Side-chain swaps in a minibinder against a GntR family regulator

The target was a GntR family transcriptional regulator from Actinomycetes, possibly a single domain of the protein.

Target sequence: MTPSPTSRSTNGNLRDQAYVALRRQLMSGEFSFRDRLAEERLAALLGVSRTPIREALTRLASDGLVEKRPDGGYYPAEPDLVGLRDLYEIRVTLELRGLQRAVETGTTHDPGLLEPLRDAWRELRADPPAPDPDFVALDERFHITLSRASGNVELATMLDTVNARIRPVRMHDFVTADRVSLTIDQHLDIVEKVLAGDLEASVLALRGHVGESMDVVEKRAARAITQMVLHRSRAAGNRA

Starting minibinder sequence: MTEKEAEKYAKKMVDDQYEGVPISEDDRKALVELLAKYLLKYGSFDKKSIESIDPVEFIILVSKEYLKN

Predicted complex (target, then binder):
């Protein structure tokens, strides 16, 4: 049978389905760090061909949920808690610097960037999306735009580098509706304070927001690892 | 440290880690047993005060060692 050229949306749908299924399993700790994520085995497991699996693995690697090792194979990425905490320290430094710079210099953030940002997030509050790790892209855009609006665009460039490295852990924040709703409210509180010129209050709000987020995602990422342990322990218990 | 002390610390670590999240009693017991085993092991070889170790870092360390074998 030849390929189905008239069904490109079907192939994109299979890639998206494979990505979502594998991401769920990775974030839930269903694969061990030692499990090679072989295309053929995953294709059989998910009932699809190898092409959507390969595409899903490429996207998962871009997300930081899998890593390619020297043997050429993909494996679940190992979290580095110390590195995560160091990256969050850098994140806080970069994000707060934009607000503190405005306080120190008496300048205002660019309303041409922040007013559309506020309006977009007001729409999200009025019609909140379902919880989904993909919400991380909207979260990153909020923080990048806030930083860019500070007038030092290099803060946003550096923050984007940090965002890429913490993304797989940040995804854990967005898997429950309560965290999505709280994030929307906190983002609006921050941007509205900045637009109102309440910069010292915005510093406190942003610091609290990032700190609370770190506490949540740290526990959730560690829990994915303990689930790997429990999965292996149950398999070993069958043999006692 | 004693086995009782190690079990107490391990229980606290698991309870804090799973605060507000369901975990079966069998899974909880398995994880507590594993963490207590490593608390005793590291106290013997490392000589570091276990009370100064961050609980989340310890959970990750133990989990990685377990999964390695």
């Amino acid at each position: 049978m030849t390929p189905s050229p008239t069904s490109r949306s079907t192939n994109g749908n299979l890639r998206d389905q494979a990505y979502v299924a594998l991401r769920r399993q990775l974030m839930s700790g269903e694969f061990s760090f030692r499990d090679r994520l072989a295309e053929e085995r995953l294709a059989a497991l998910l009932g699809v061909s190898r092409t959507p699996i390969r595409e899903a693995l490429t996207r998962l690697a871009s997300d930081g949920l899998v890593e390619k090792r020297p043997d050429g194979g993909y494996y679940p990425a190992e979290p580095d808690l110390v590195g995560l905490r160091d990256l969050y320290e850098i994140r806080v430094t970069l994000e707060l610097r934009g607000l503190q710079r405005a306080v120190e210099t008496g300048t205002t953030h660019d309303p041409g960037l922040l007013e559309p940002l506020r309006d977009a997030w007001r729409e999200l509050r009025a019609d909140p999306p379902a919880p989904d790790p993909d919400f991380v892209a909207l979260d990153e855009r909020f923080h990048i735009t806030l930083s860019r609006a500070s007038g030092n665009v290099e803060l946003a460039t550096m923050l984007d580098t940090v965002n890429a490295r913490i993304r797989p852990v940040r995804m854990h924040d967005f898997v429950t509706a309560d965290r999505v709703s709280l994030t929307i409210d906190q983002h609006l509180d921050i941007v509205e304070k900045v637009l109102a010129g309440d910069l010292e209050a915005s510093v406190l709000a942003l610091r609290g927001h990032v700190g609370e987020s770190m506490d949540v995602v740290e526990k959730r990422a560690a829990r994915a690892i303990t689930q790997m342990v429990l999965h292996r322990s149950r398999a070993a218990g069958n043999r006692a | 440290m004693t086995e009782k002390e190690a079990e107490k610390y391990a229980k606290k670590m698991v309870d804090d880690q799973y605060e507000g999240v369901p975990i079966s009693e069998d899974d909880r017991k398995a994880l507590v047993e594993l963490l207590a085993k490593y608390l005793l092991k590291y106290g013997s070889f490392d000589k570091k005060s276990i009370e100064s170790i961050d609980p989340v870092e310890f959970i990750i360390l133990v989990s990685k060692e377990y999964l390695k074998n």

All structures and changes in binding described here were predicted by computer, not measured at the bench.

The first design introduced A30V+L34K into binder helix 2, where A30 had grazed target L230 and S233, and L34 had grazed target V229. In essence, the swaps pushed predicted binding sharply downward from the starting design. No reliable bound arrangement emerged. A charged lysine beside a nonpolar patch may have been costly, though the valine could also have contributed.

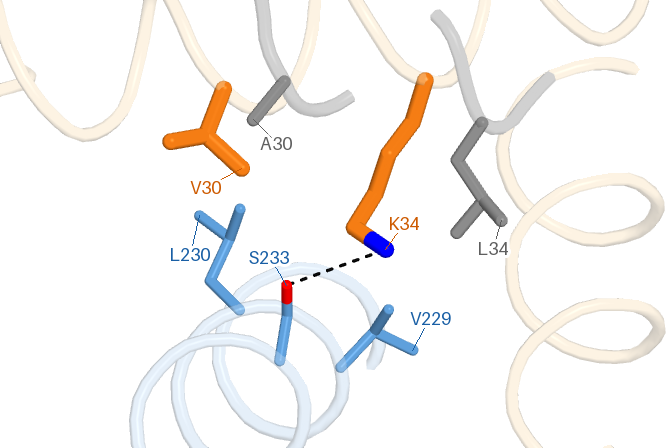
A30V+L34K near target V229, L230 and S233, with old side chains in gray, new ones in orange and target residues in blue. These views use one predicted model apiece and draw its polar contacts as dashes; the text follows the consensus of the predictions, so the two can differ.

Y9R+V56I was also built on the starting design. Y9, in helix 1, had no stable contact, while V56, in helix 4, rested on target L81 and E218. The predicted verdict was an improved binder, and it became the parent, the best design so far and the basis for further swaps. R9 stayed clear of the target, whereas I56 lay against target E218 and K219. The extra carbon of isoleucine may have fitted better against their nonpolar stems, although an indirect effect of R9 could not be excluded.

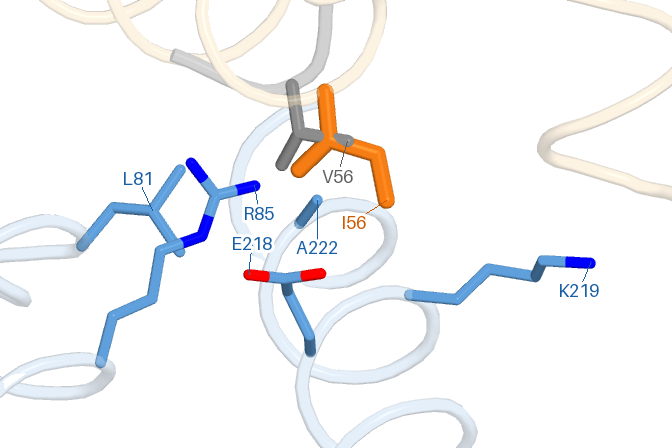
V56I with target L81, R85, E218, K219 and A222.

In V21E+K64Q, the loop residue V21 had leaned on target R223, and K64 of helix 4 had met target P79 and hydrogen-bonded to its backbone. Following these swaps, predicted binding was reduced, and the parent was kept. E21 only skimmed R223, and Q64 made glancing contacts without the hydrogen bond. Both sites loosened, which may explain the decline in this background.

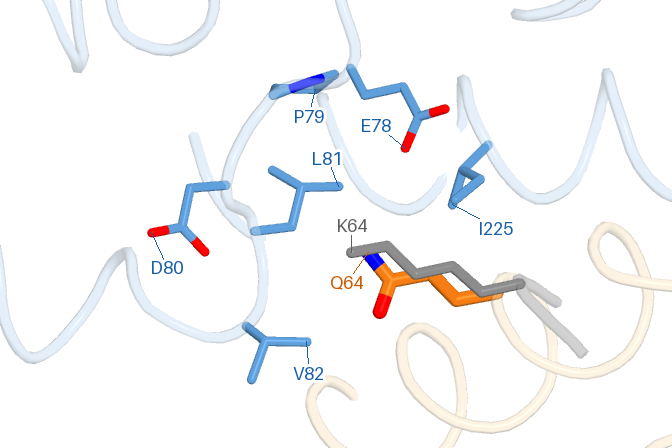
K64Q with target P79, L81, V82 and I225.

Q17L+V21E paired the same loop swap with one in helix 1. Q17 had lain against target A222 and R223 and hydrogen-bonded to the backbone of target K219. Compared with the parent, this design was predicted to bind better, and it took over. L17 gave up the bond to K219 but settled against K219 and R223, keeping its own backbone bond to R223, while E21 also rested on R223. Nonpolar contact along these long side chains plausibly outweighed the lost bond, but neither swap was tested alone.

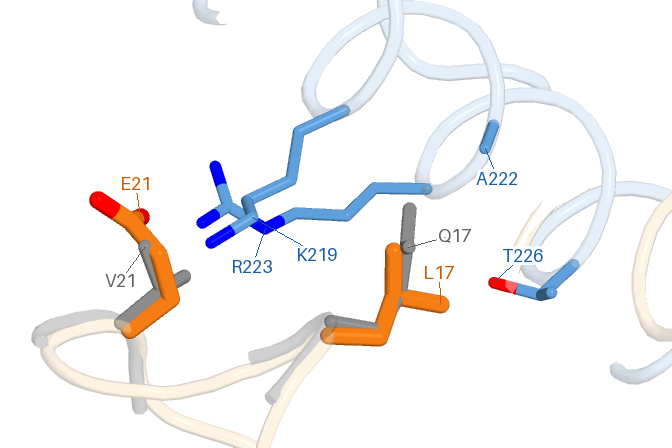
Q17L+V21E with target K219, A222, R223 and T226.

R9Y+E21V+P22E+I56V undid three earlier swaps and replaced a loop proline. R9 and P22 had no stable contacts, E21 lay on target R223, and I56 on target E218. Together the swaps moved predicted binding downward and were discarded. V21 and V56 kept the same partners, and Y9 and E22 found none, so the contacts explained little. A smaller side chain at 56 or a more flexible loop might have been responsible.

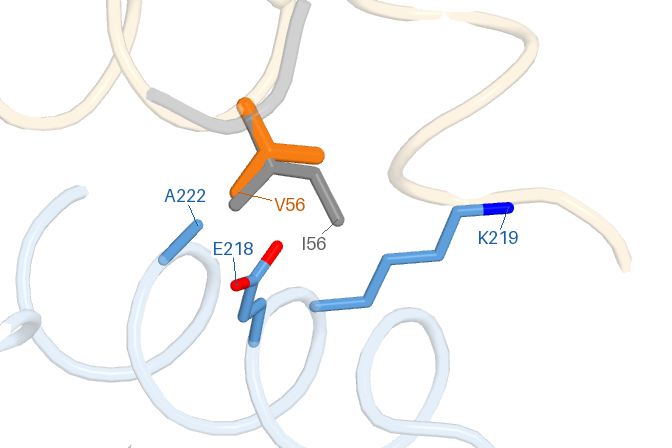
I56V with target E218, K219 and A222.

K12E+K68R changed K12, which had no lasting contact, and K68, which shared a backbone hydrogen bond with target R34. The model's verdict was an impaired binder, so the parent stood. R68 kept that bond and added a salt bridge to target E78, while E12 remained unengaged. These contacts did not account for the decline; the charge reversal at 12 may have acted on the binder's own helix.

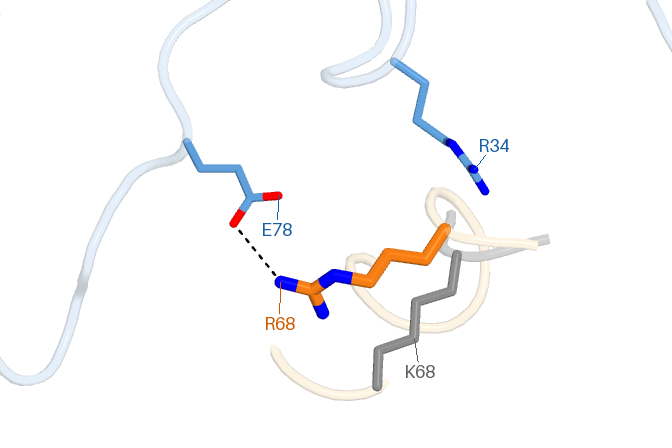
K68R with target R34 and E78.

D27R+L31I+S63H+K64Y altered helices 2 and 4. D27 had touched target L230 and formed a salt bridge with target R234, and L31 had covered target T226 and L230. S63 had brushed target I225, T226 and V229, and K64 had paired with target E78. After these swaps, predicted binding was greatly reduced, and none was retained. H63 hydrogen-bonded to E78 and Y64 reached target V82, but both salt bridges vanished, I31 left L230, and binder Y18 lost its hydrogen bonds to target T226 and Q227. Placing a positive charge near R234 was one likely cause among several.

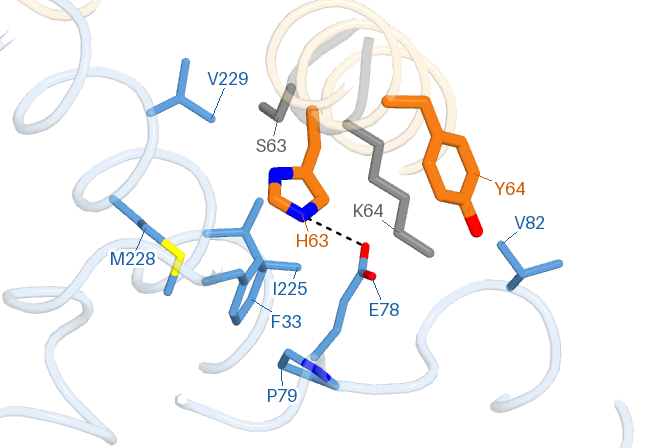
S63H+K64Y with target F33, E78, V82 and I225.

In D54E+I59A, the loop residue D54 had formed a salt bridge with target R85, and I59 of helix 4 had just reached target T226. This design was predicted to bind worse than the parent and was set aside. E54 preserved the bridge and A59 still grazed T226, leaving no clear explanation at either site. Trimming the isoleucine may have weakened the binder's internal packing.

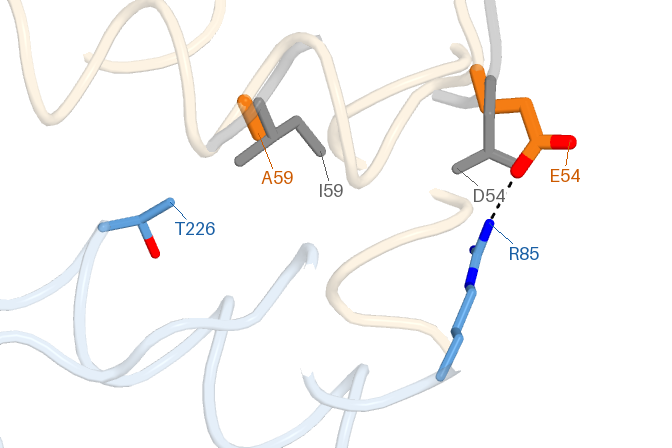
D54E+I59A with target R85 and T226.

A30I+E57L+L61I+K64Q came next. In the parent, A30 lightly touched target L230, E57 and L61 had no stable contacts, and K64 formed a salt bridge with target E78. The combination pushed predicted binding upward and became the new parent. I30 now pressed on L230, L57 rested on target V82 with I61 at its edge, and Q64 traded the salt bridge for contact with target I225. Binder S63 and L67 also closed onto I225. Broader cover of the nonpolar surface was the likely benefit. Because K64Q had also appeared in a poorer design, its value was uncertain or depended on its neighbours.

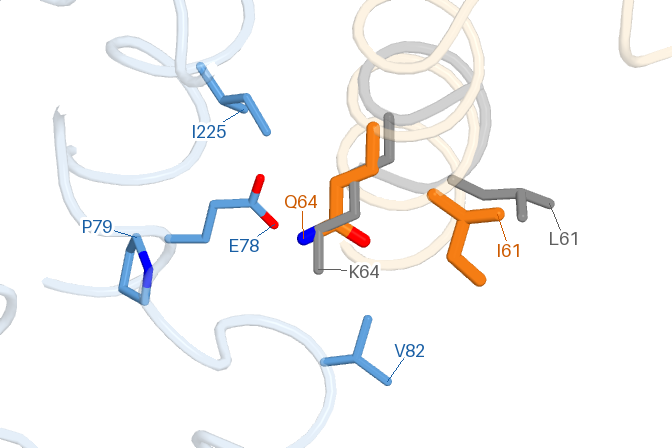
K64Q+L61I with target E78, P79, V82 and I225.

In Y18N+E19Q+I60M+N69Q, Y18 had lain along target R223 and hydrogen-bonded to target T226 and Q227, and I60 had sat against target L81 and A222. E19 had only skimmed target K219 and R223, and N69 target R34 and R232. The predicted verdict was a severely impaired binder, and the parent remained. The complex could not be modelled with confidence. Asparagine offers neither the ring nor the reach of tyrosine, and methionine is more flexible than isoleucine, so positions 18 and 60 were the main suspects.

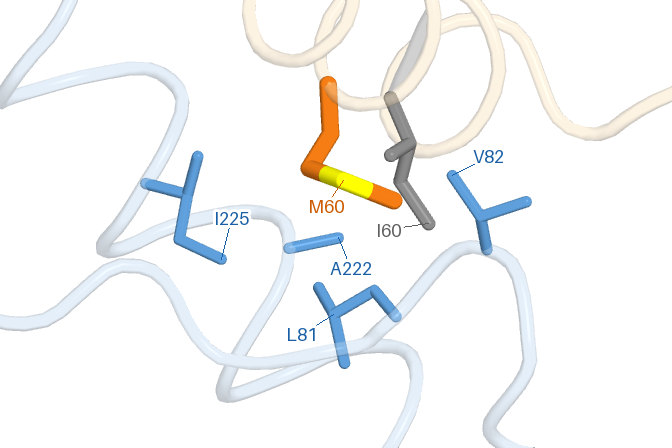
I60M with target L81, V82, A222 and I225.

L17M+L67F changed two interface leucines. L17 had rested on target A222 and R223. L67, near the end of helix 4, had nestled among target F33, I225, M228, V229 and R232, with a backbone hydrogen bond to R232. With these swaps, predicted binding fell steeply, and both were dropped. M17 kept its partners and added target T226, but F67 lost F33, I225 and the hydrogen bond. A rigid ring probably fitted poorly where the leucine had sat, although the methionine may have shared the cost.

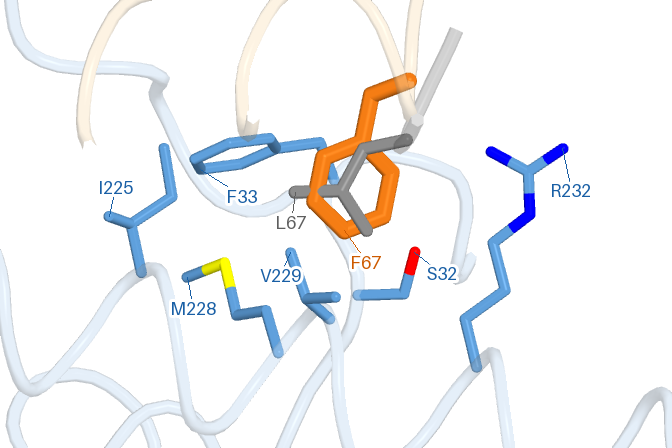
L67F with target F33, I225, M228, V229 and R232.

D16Y+Y18T altered helix 1, where D16 had a backbone hydrogen bond with target K219 and Y18 engaged target R223, T226 and Q227. Its computed binding was judged worse than that of the parent, which was retained. Y16 kept the backbone bond, but T18 hardly reached R223 and made neither of the tyrosine's hydrogen bonds. As with asparagine, a short polar side chain seemed unable to span this site.

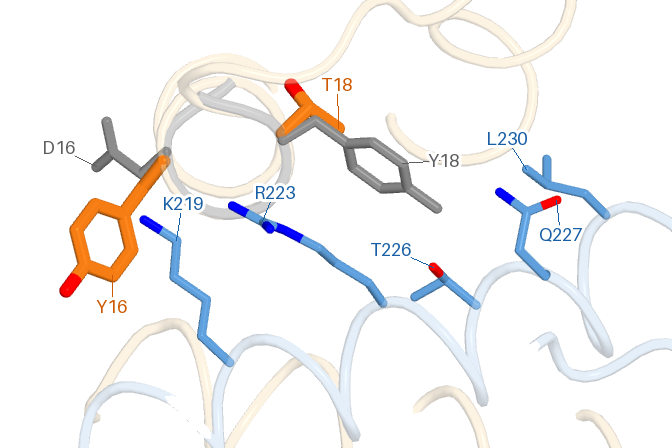
D16Y+Y18T with target K219, R223, T226 and Q227.

L17Q+I30A+I56V+Q64K restored four starting residues. L17 had contacted target A222 and R223, while I30, I56 and Q64 had contacted target L230, E218 and I225, respectively. The reversions drove predicted binding far downward and were not kept. No dependable complex was obtained, which suggested that these contacts mattered collectively without showing which mattered most.

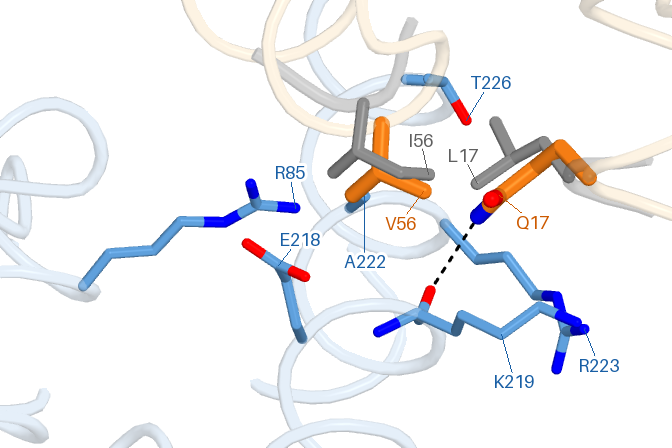
L17Q+I56V with target E218, K219, A222 and R223.

L17M+E19L+Q64S+N69K changed L17, on target A222 and R223, and Q64, on target I225, along with the lightly engaged E19 and N69. The computed verdict was a weaker binder, leaving the parent in place. M17 again reached target T226, and K69 made a backbone hydrogen bond with target R232. However, L19 had no stable partner, S64 only brushed target E78 and I225, and binder L67 no longer lay against R232. A looser fit at the end of helix 4 may have outweighed the additions.

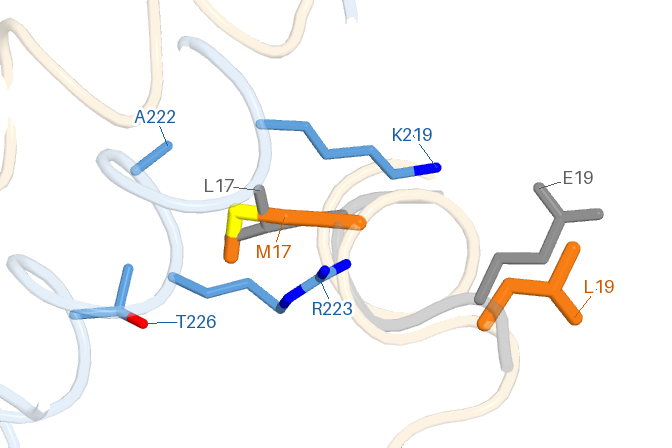
L17M+E19L with target K219, A222, R223 and T226.

In L17F+I30D+S44R+Q64R, L17 had again rested on target A222 and R223, I30 on target L230 and Q64 on target I225, while S44 had no stable contact. Following the swaps, predicted binding was reduced, and the parent was kept. F17 extended to target K219 and T226, R64 met target V82 and paired with target E78, and R44 stayed unengaged. Meanwhile, D30 and binder L31 lost their hold on L230, and binder Y18 came away from R223. A charge beside L230 and crowding of Y18 by the new ring were both plausible causes.

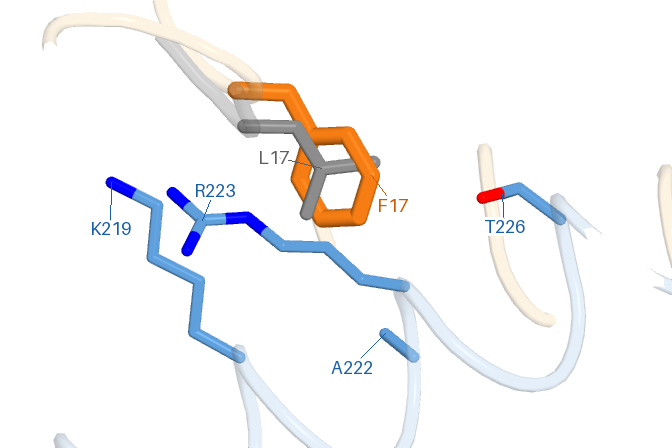
L17F with target K219, A222, R223 and T226.

The best design overall was therefore the one produced by A30I+E57L+L61I+K64Q, which carried Y9R+Q17L+V21E+A30I+V56I+E57L+L61I+K64Q relative to the start. It was predicted to bind far better than the starting minibinder, with a confidently modelled interface.

Final minibinder sequence: MTEKEAEKRAKKMVDDLYEGEPISEDDRKILVELLAKYLLKYGSFDKKSIESIDPILFIIIVSQEYLKN

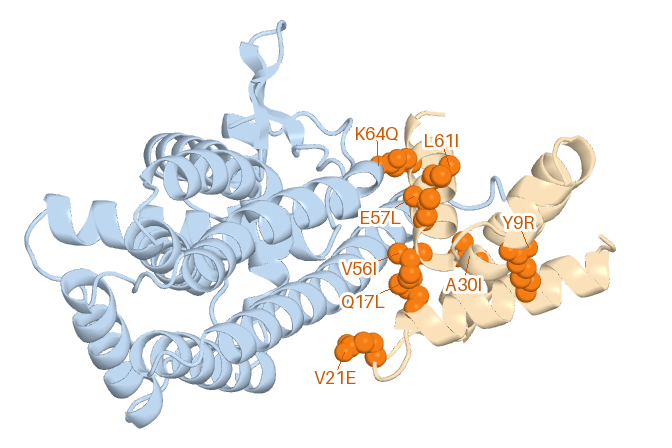
The final complex, with the target in pale blue, the binder in pale orange and side chains that differ from the start as orange spheres.

Although no swap was tested alone, the predictions favored a binder that covered the target helix from E218 to R234, and nearby L81 and V82, with branched aliphatic side chains. These were leucine at binder position 17 against target A222 and R223, I30 and L31 against target L230, I56 against target E218, L57 against target V82, I60 against target L81 and A222, and L67 between target F33 and the helix. Tyrosine was favored at 18, where it offered both a ring for target R223 and hydrogen bonds to target T226 and Q227. The best design also held aspartates at 27 and 54 opposite target R234 and R85, E21 on target R223, Y66 on target V229 and R232, and the neutral S63 and Q64 on target I225.

The predictions argued against short side chains at 18, an aromatic ring at 67, a positive charge at 27, and charges at 30 or 34 beside target L230 and V229. Designs with methionine or phenylalanine at 17, or a new salt bridge to target E78, also fared worse, so added contacts were in themselves no guide to stronger predicted binding.